Nanobody variants against a MarR-type protein from Actinomycetes

A methionine projects from a helix of the target, an HTH MarR-type domain-containing protein from Actinomycetes, and the starting nanobody gathered framework and CDR2 side chains around it. Every structure and binding outcome described here was computed, and none was measured.

Target sequence: MTEQDGPELTFLLGLGFQLVLGEFTARVAAAGYPDLRPVHGMVFQILHAQGTTGTELAARLGVTKQAAGQIVDDLERRGYLRREPHPAGGRRKLVVLTDAARRHLMTAGAILHELEAELGDRTGADIPTLRRELSRLVTGLSDGEPPPLRPVW

Starting nanobody: QVQLVESGGGLVQPGGSLRLSCAASGFTFSSNIKITMGWFRQAPGQGLEAVAAIYWSSGNTYYADSVKGRFTISRDNSKNTLYLQMNSLRAEDTAVYYCAAGLSDLSLGFFLGWYWGQGTLVTVSS

Computed backbone of the complex, before any changes:
Amino acid sequence: MTEQDGPELTFLLGLGFQLVLGEFTARVAAAGYPDLRPVHGMVFQILHAQGTTGTELAARLGVTKQAAGQIVDDLERRGYLRREPHPAGGRRKLVVLTDAARRHLMTAGAILHELEAELGDRTGADIPTLRRELSRLVTGLSDGEPPPLRPVW
Amino acid sequence: QVQLVESGGGLVQPGGSLRLSCAASGFTFSSNIKITMGWFRQAPGQGLEAVAAIYWSSGNTYYADSVKGRFTISRDNSKNTLYLQMNSLRAEDTAVYYCAAGLSDLSLGFFLGWYWGQGTLVTVSS
Repeated sequence: MTEQDGPELTFLLGLGFQLVLGEFTARVAAAGYPDLRPVHGMVFQILHAQGTTGTELAARLGVTKQAAGQIVDDLERRGYLRREPHPAGGRRKLVVLTDAARRHLMTAGAILHELEAELGDRTGADIPTLRRELSRLVTGLSDGEPPPLRPVW
Repeated sequence: QVQLVESGGGLVQPGGSLRLSCAASGFTFSSNIKITMGWFRQAPGQGLEAVAAIYWSSGNTYYADSVKGRFTISRDNSKNTLYLQMNSLRAEDTAVYYCAAGLSDLSLGFFLGWYWGQGTLVTVSS
């Protein structure tokens, strides 16, 4: 292994993410979801275990309450989300996934799995080792509490 | 480390039944870790297809149209085991079946990804 294999680590992380995300997004579009952006996928992943309020969703996305509301309104209009009465009562609504969003999340998961399985053969990289070392990096830098992953758009 | 181990695959005649099991272990849970478990399959020369899922908090289920009414997903939380009961099997159900767990960490605000088993082969043939 040479020490002079190109850009510094920070730029390699950004380039790797951008390239993989770009190909993932293209495959998701080809699978019947051309109008969904990565931020929509993040919304689905946050909500897939349980619904949240719009305020909680905004905090987890790292966006304003107004921006989260606009995203939820758009996805509700398109049949991916719905608002329900909050089980604790009150005036606030719980944002939840519809079956369409659940199907999308499963399709996207399969696409990403297939893409990641191809990376080693396509690039010659040792993907299992890379994944382990990246996990160590994230854990070490976060003290076990990484910041929210913000959408790149 | 998360491990998912499938079993129950085999050779079966059309119209027959099989029950797949997926033993899950190695999850470090907190109140902020949410899990969806499901079955995917890959027929020869094809991509992965989502077959069925069961969501942790609600117990809600999803089924692909091609298996509705024939397959039933269930779980036994005391054994950390996911099941897929497959009835009225057809030749087109021939595939390697994978158990998968989709994990979200709500405190980190990001998806940890799908963790995958090694697969179990189901062959439906006369």

Numbering runs sequentially along each chain, not by an antibody scheme. All changes were made in the binder.

The first mutant had arginine in place of Tyr55, glycine in place of Ser57 and histidine in place of Leu106. On the target, Tyr55 had touched Arg102, Ser57 had hydrogen-bonded to the Ala49 backbone, and Leu106 had met Gln50 and Arg60. Predicted affinity fell relative to the start. No reliable pose emerged, and no single change could be blamed.

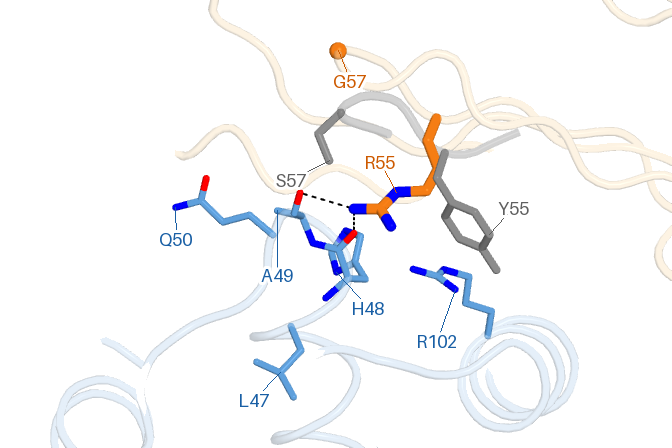
Arginine in place of Tyr55 and glycine in place of Ser57 near target Ala49 and Arg102, with old side chains gray, new ones orange and target residues blue. Dashes in these pictures mark polar contacts in a single prediction; only those that persist from model to model count as bonds in the text.

Next came isoleucine in place of Lys34, a CDR1 residue that had rested on the target's Ala49. Predicted binding improved, and the change was kept. Ile34 made no lasting contact, but the binder shifted, bringing its Ile35 onto target His48 and Ala49 and its Leu108 off target Pro146. Shedding a positive charge may have suited this arginine-rich site.

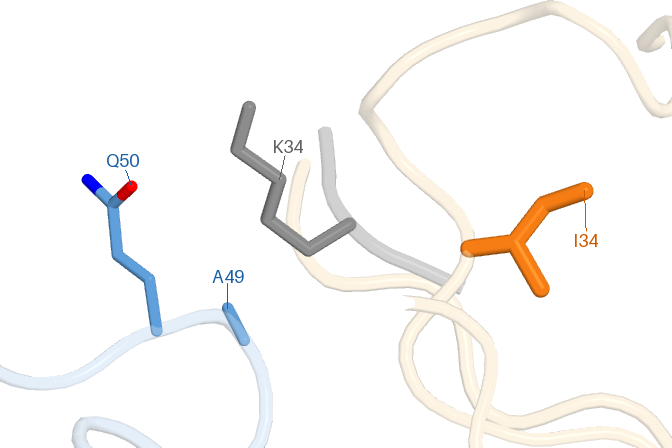
Isoleucine in place of Lys34, near target Ala49 and Gln50.

In CDR3, leucine went in place of Phe110, which had leaned on the target's Leu149. This mutant ranked higher for predicted binding and became the best design so far. Leu110 only grazed target Ala49, but the binder's Gly109 gained a backbone hydrogen bond to target Arg60. The smaller side chain perhaps let the loop settle closer.

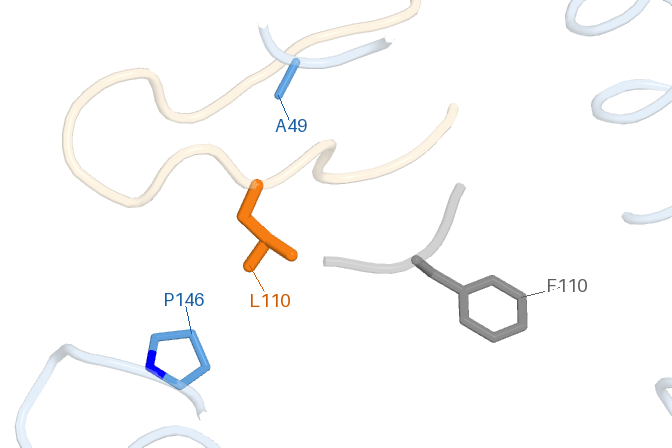
Leucine in place of Phe110, overlaid near target Ala49 and Pro146.

A CDR2 mutant had tryptophan in place of Tyr55, threonine in place of Ser57 and asparagine in place of Tyr62. On the target, Tyr55 had covered Asp99, Arg102 and Met106, Ser57 had brushed Arg102, and Tyr62 had lain against Arg103 and Met106. The model expected diminished binding. Trp55 kept only Arg102 and Asn62 only Arg103, while the binder's Ile35 lost its contacts. Uncovering the hydrophobic methionine may have outweighed a new hydrogen bond from binder Ser104 to target His48.

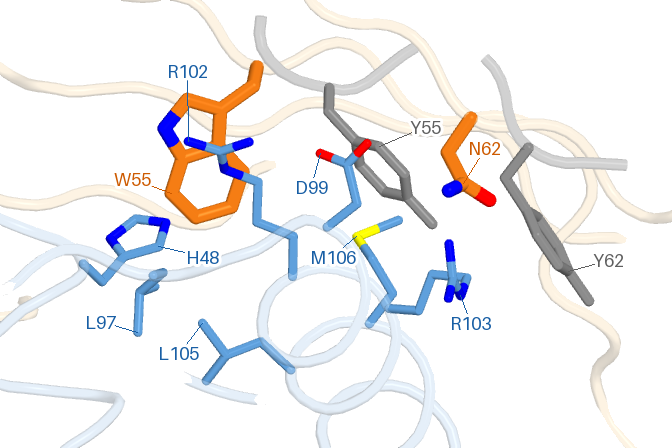
Tryptophan in place of Tyr55 and asparagine in place of Tyr62, near target Arg102, Arg103 and Met106.

Another combined asparagine in place of Ile35, lysine in place of Tyr62 and arginine in place of Leu106. On the target, Ile35 had touched His48 and Ala49, Tyr62 had met Arg103 and Met106, and Leu106 had skimmed Ala49 and Gln50. The target was predicted to be engaged far worse than by the best design so far. There was no dependable pose, though repulsion from the target's arginines was a plausible cause.

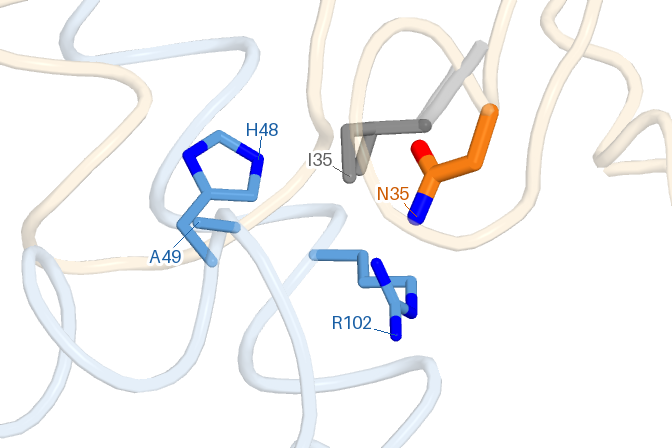
Asparagine in place of Ile35, laid onto the earlier pose near target His48 and Ala49.

Leucine in place of Tyr55 came with threonine in place of Ser104 and valine in place of Leu106. The tyrosine had covered target Asp99, Arg102 and Met106, while both CDR3 residues had lain by target Ala49. Predicted affinity dropped sharply. Leu55 reached only Arg102, Thr104 hardly met Ala49 and Val106 held no contact, suggesting looser packing in both loops.

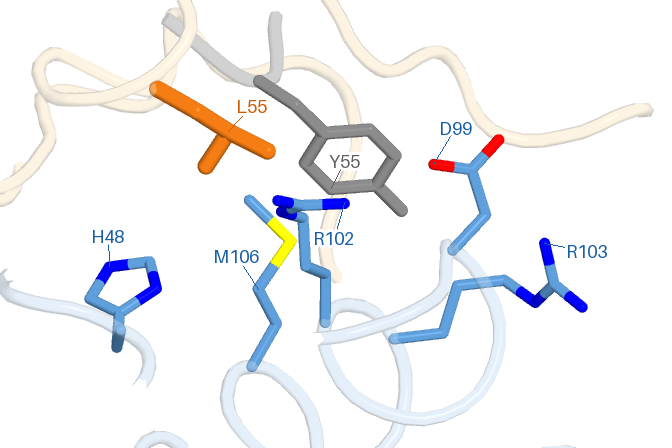
Leucine in place of Tyr55, near target Asp99, Arg102 and Met106.

The next mutant had isoleucine in place of Ala53, aspartate in place of Tyr62 and glycine in place of Trp114. All had touched the target's Met106, with Tyr62 also on its Arg103 and Trp114 on its Gly109. Modelled binding deteriorated greatly. The binder shifted, with Ile53 still on Met106, Asp62 in a salt bridge with Arg103 and Gly114 out of contact. The charge pair apparently could not make up for the lost aromatic packing.

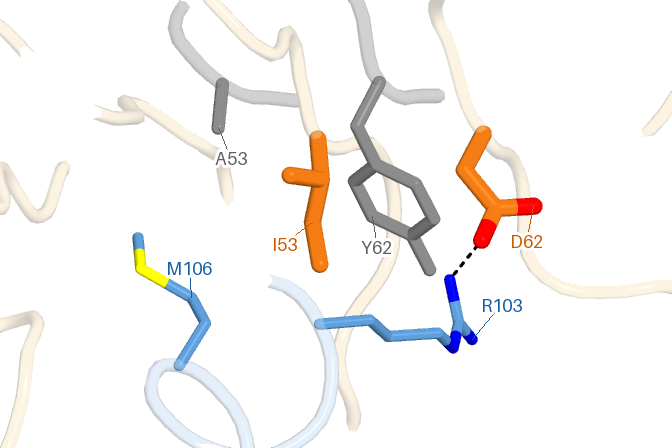
Aspartate in place of Tyr62 and isoleucine in place of Ala53, near target Arg103 and Met106.

Phenylalanine was tried in place of Ser104, which had sat against the target's Ala49. It ranked far below the best design so far for predicted binding. The ring still met Ala49, so the contacts did not explain the loss.

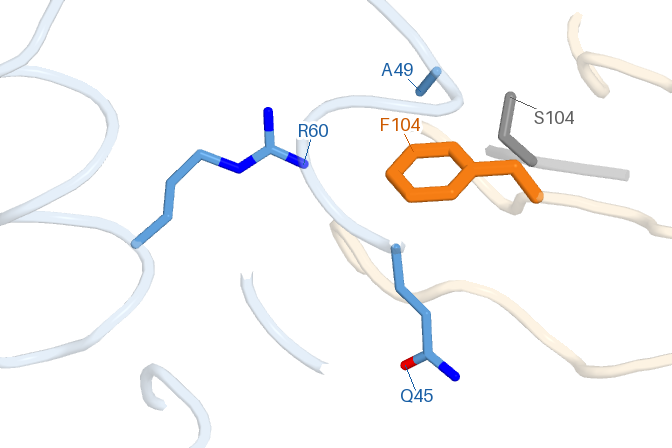
Phenylalanine in place of Ser104, near target Gln45, Ala49 and Arg60.

Methionine went in place of Tyr55, which had spanned target Asp99, Arg102 and Met106. Binding was expected to be much diminished. Met55 merely brushed Arg102, and binder Ile35 left target Ala49. A flexible chain probably could not reproduce the ring's broad, flat surface.

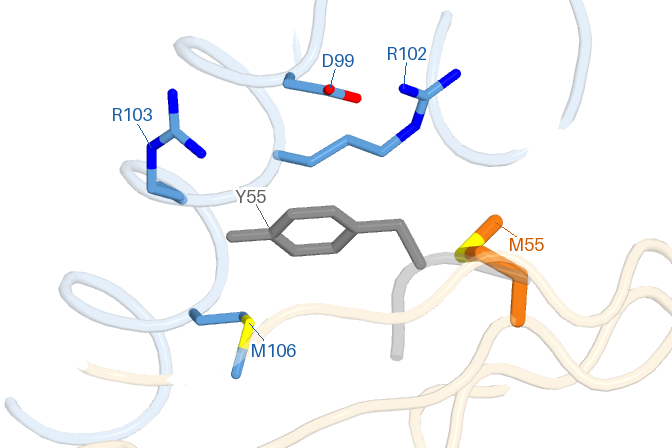
Methionine in place of Tyr55, near target Asp99, Arg102 and Met106.

Then came leucine in place of the binder's Gly109, whose backbone had hydrogen-bonded to target Arg60. In the model, the target was engaged far less well. The binder moved, and the backbone bonded to target Gln45 instead. Glycine may permit a loop shape that a side chain disfavors.

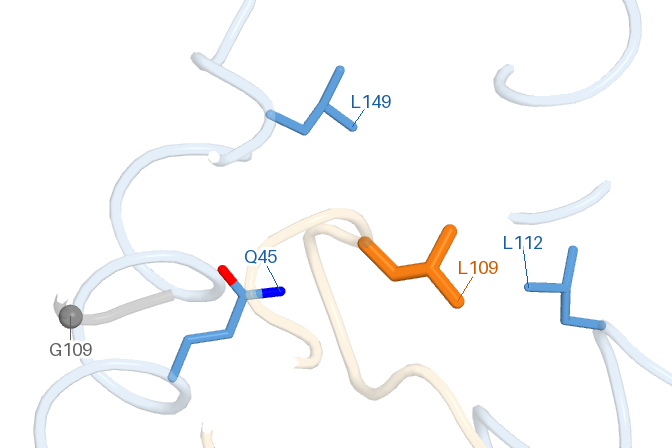
Leucine in place of Gly109, overlaid near target Gln45, Leu112 and Leu149.

Isoleucine was put in place of Leu106, which had lightly touched target Ala49 and Gln50. Predicted affinity was greatly lowered. Ile106 settled on Ala49 in a shifted pose that made other new contacts but lost the binder's Ile35 packing and its bond to target Arg60. That rearrangement may have been the cost.

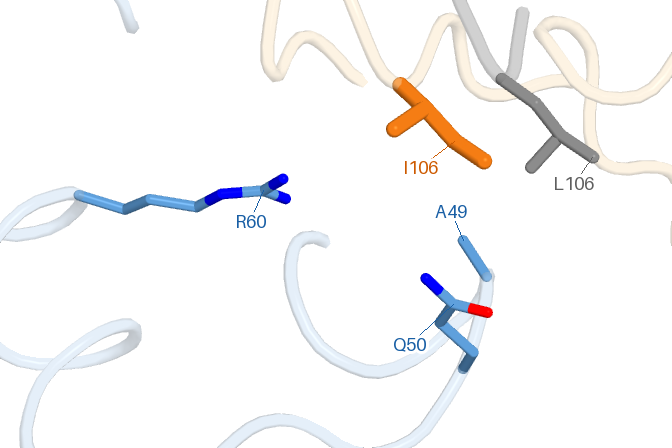
Isoleucine in place of Leu106, near target Ala49, Gln50 and Arg60.

Glutamine went in place of Phe111, whose ring had lain against the target's His48. Computed binding deteriorated severely. No trustworthy pose remained, suggesting that ring packing on the histidine helped anchor CDR3.

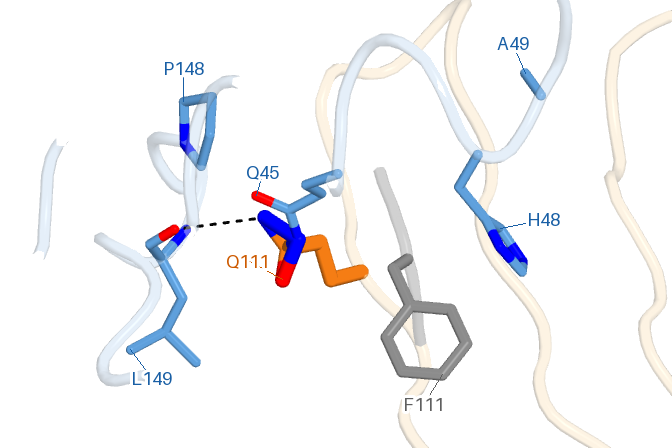
Glutamine in place of Phe111, near target Gln45 and His48.

Another mutant carried tryptophan in place of Ile35, glutamine in place of Tyr55 and phenylalanine in place of Leu110. On the target, Ile35 had met His48 and Ala49, Tyr55 had covered Asp99, Arg102 and Met106, and Leu110 had grazed Ala49. It ranked far lower for predicted binding. The binder could not be placed reliably, leaving each change's share unknown.

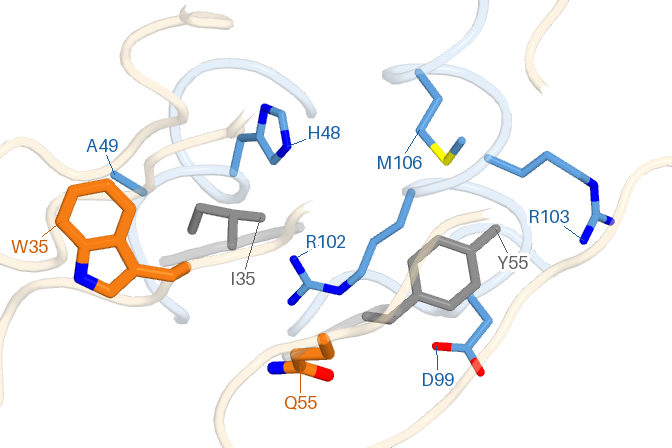
Glutamine in place of Tyr55 and tryptophan in place of Ile35, laid onto the earlier pose near target His48 and Arg102.

In CDR1, arginine was tried in place of Thr36, which had rested on the target's Met106. The model expected much weaker binding. It found no convincing pose, possibly because a long, charged side chain fitted poorly beside the methionine and target Arg102.

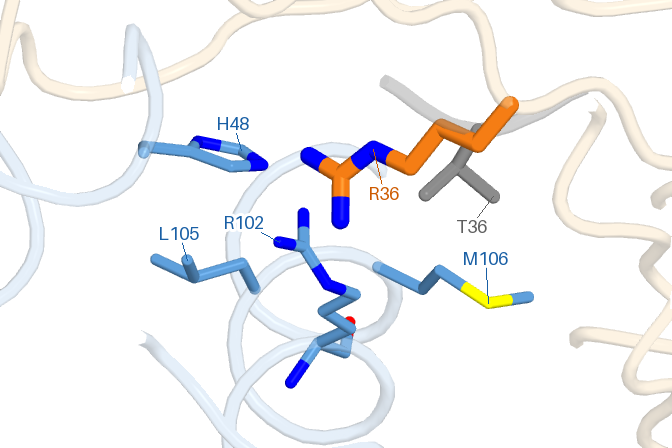
Arginine in place of Thr36, laid onto the earlier pose near target Arg102 and Met106.

Serine went in place of Phe111, the partner of the target's His48. The target was predicted to be engaged far worse. As with glutamine, no reliable pose formed, consistent with a need for a large nonpolar group here.

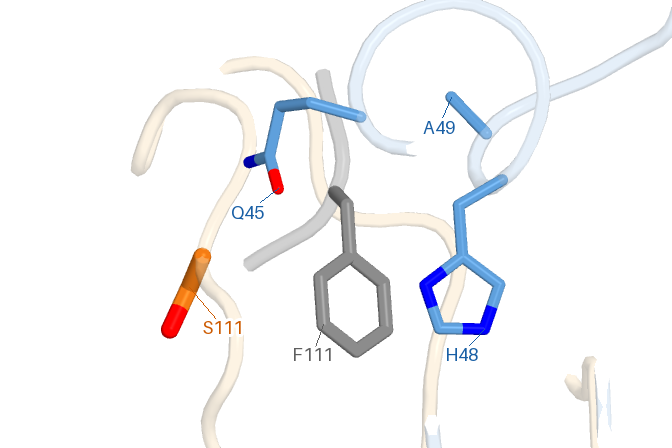
Serine in place of Phe111, laid onto the earlier pose near target Gln45 and His48.

Serine was also put in place of Tyr55, which had lain across target Asp99, Arg102 and Met106. Predicted affinity was lowered. The binder slid, leaving Ser55 faintly touching target His48 and Ala49 and breaking the bond to target Arg60. New contacts from the binder's Ile34, Thr36 and Ser57 may have partly offset the missing ring.

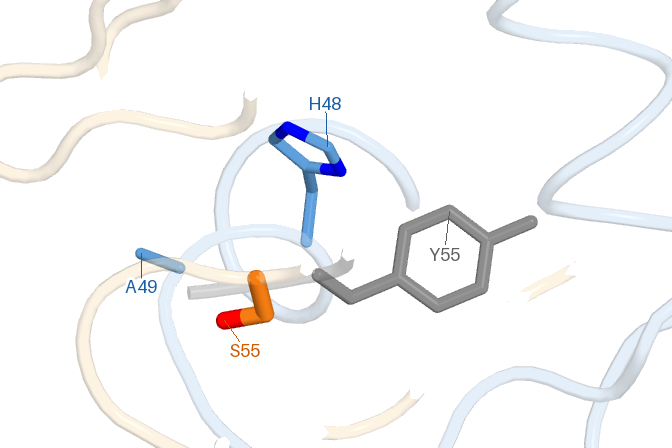
Serine in place of Tyr55, overlaid near target His48 and Ala49.

The next mutant combined glutamate in place of Ile34, tryptophan in place of Tyr62 and threonine in place of Leu106. Ile34 had lacked a stable contact, Tyr62 had met target Arg103 and Met106, and Leu106 had skimmed target Ala49 and Gln50. Predicted binding improved, and all three changes were carried forward. Glu34 lay against target His48 as binder Ile35 withdrew, Trp62 rested on Arg103, and Thr106 still made only light contact. The binder's Ser57 and Ser104 gained hydrogen bonds to target Arg102 and His48, respectively. A broad indole beside arginine and an acid beside histidine are both plausible gains, but neither was tested alone.

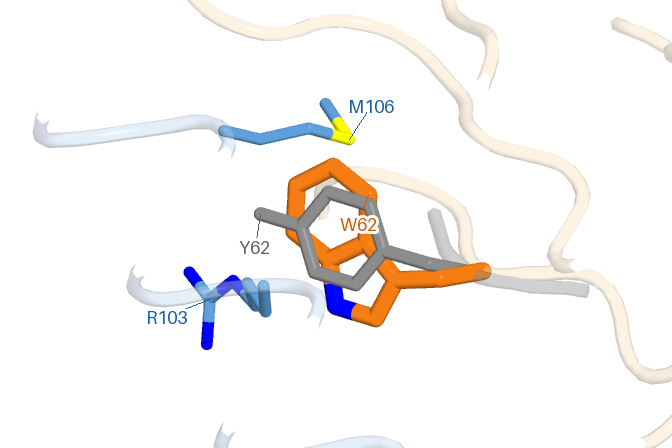
Tryptophan in place of Tyr62, near target Arg103 and Met106.

On that design, phenylalanine went in place of Gly109, whose backbone had bonded to target Arg60. The mutant ranked lower for predicted binding. The ring lay on target Gln50, Thr52 and Arg60, and binder Thr106 gained a backbone bond to Gln50. However, binder Thr36 left target Met106, and binder Ser104 lost its bond to the target's Ala49 backbone. Added packing at the edge seemingly disturbed the center.

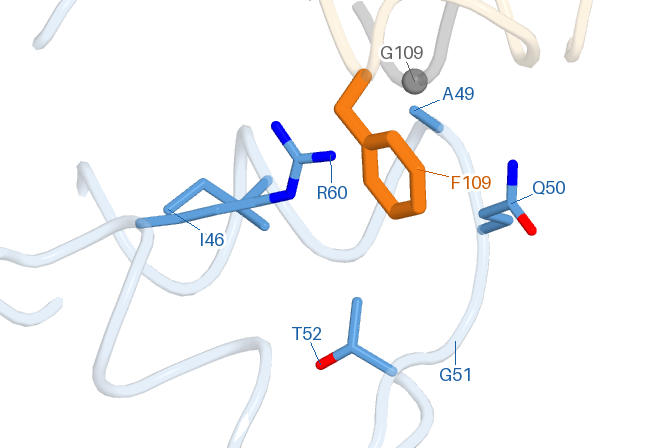
Phenylalanine in place of Gly109, near target Gln50, Thr52 and Arg60.

The best design overall had glutamate in place of Lys34, tryptophan in place of Tyr62, threonine in place of Leu106 and leucine in place of Phe110. Its predicted binding was far better than the start's, and its interface was modelled with moderate confidence.

Final sequence: QVQLVESGGGLVQPGGSLRLSCAASGFTFSSNIEITMGWFRQAPGQGLEAVAAIYWSSGNTWYADSVKGRFTISRDNSKNTLYLQMNSLRAEDTAVYYCAAGLSDTSLGLFLGWYWGQGTLVTVSS

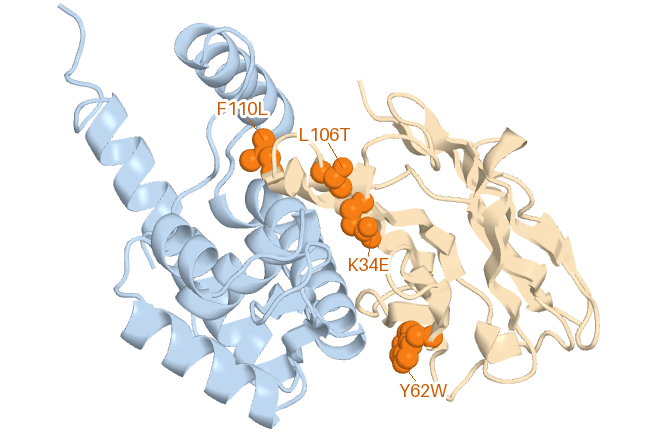
The final complex, with the target pale blue, the binder pale orange and side chains that differ from the start as orange spheres.

The predictions favored a largely hydrophobic cover for the helix bearing the target's Met106. The binder's Thr36, Phe40, Ala53 and Trp114 surrounded that methionine, while its Leu48 and Trp116, never varied, lay further along by target Ala110. Beside target Arg102 and Arg103, the model preferred aromatic rings: tyrosine at binder position 55 and, judging only from combined changes, tryptophan or tyrosine at 62. Around target His48 and Ala49, it favored phenylalanine at binder position 111, a small hydrogen-bonding serine at 104, leucine over phenylalanine at 110, and isoleucine or glutamate over lysine at 34. Binder position 109 did best as glycine, with its backbone bonded to target Arg60.

The predictions argued against added positive charge, polar replacements for the binder's Phe111, bulk at its positions 104 and 109, and isoleucine at 106. A new salt bridge or extra packing did not raise predicted binding when established contacts were given up along with it.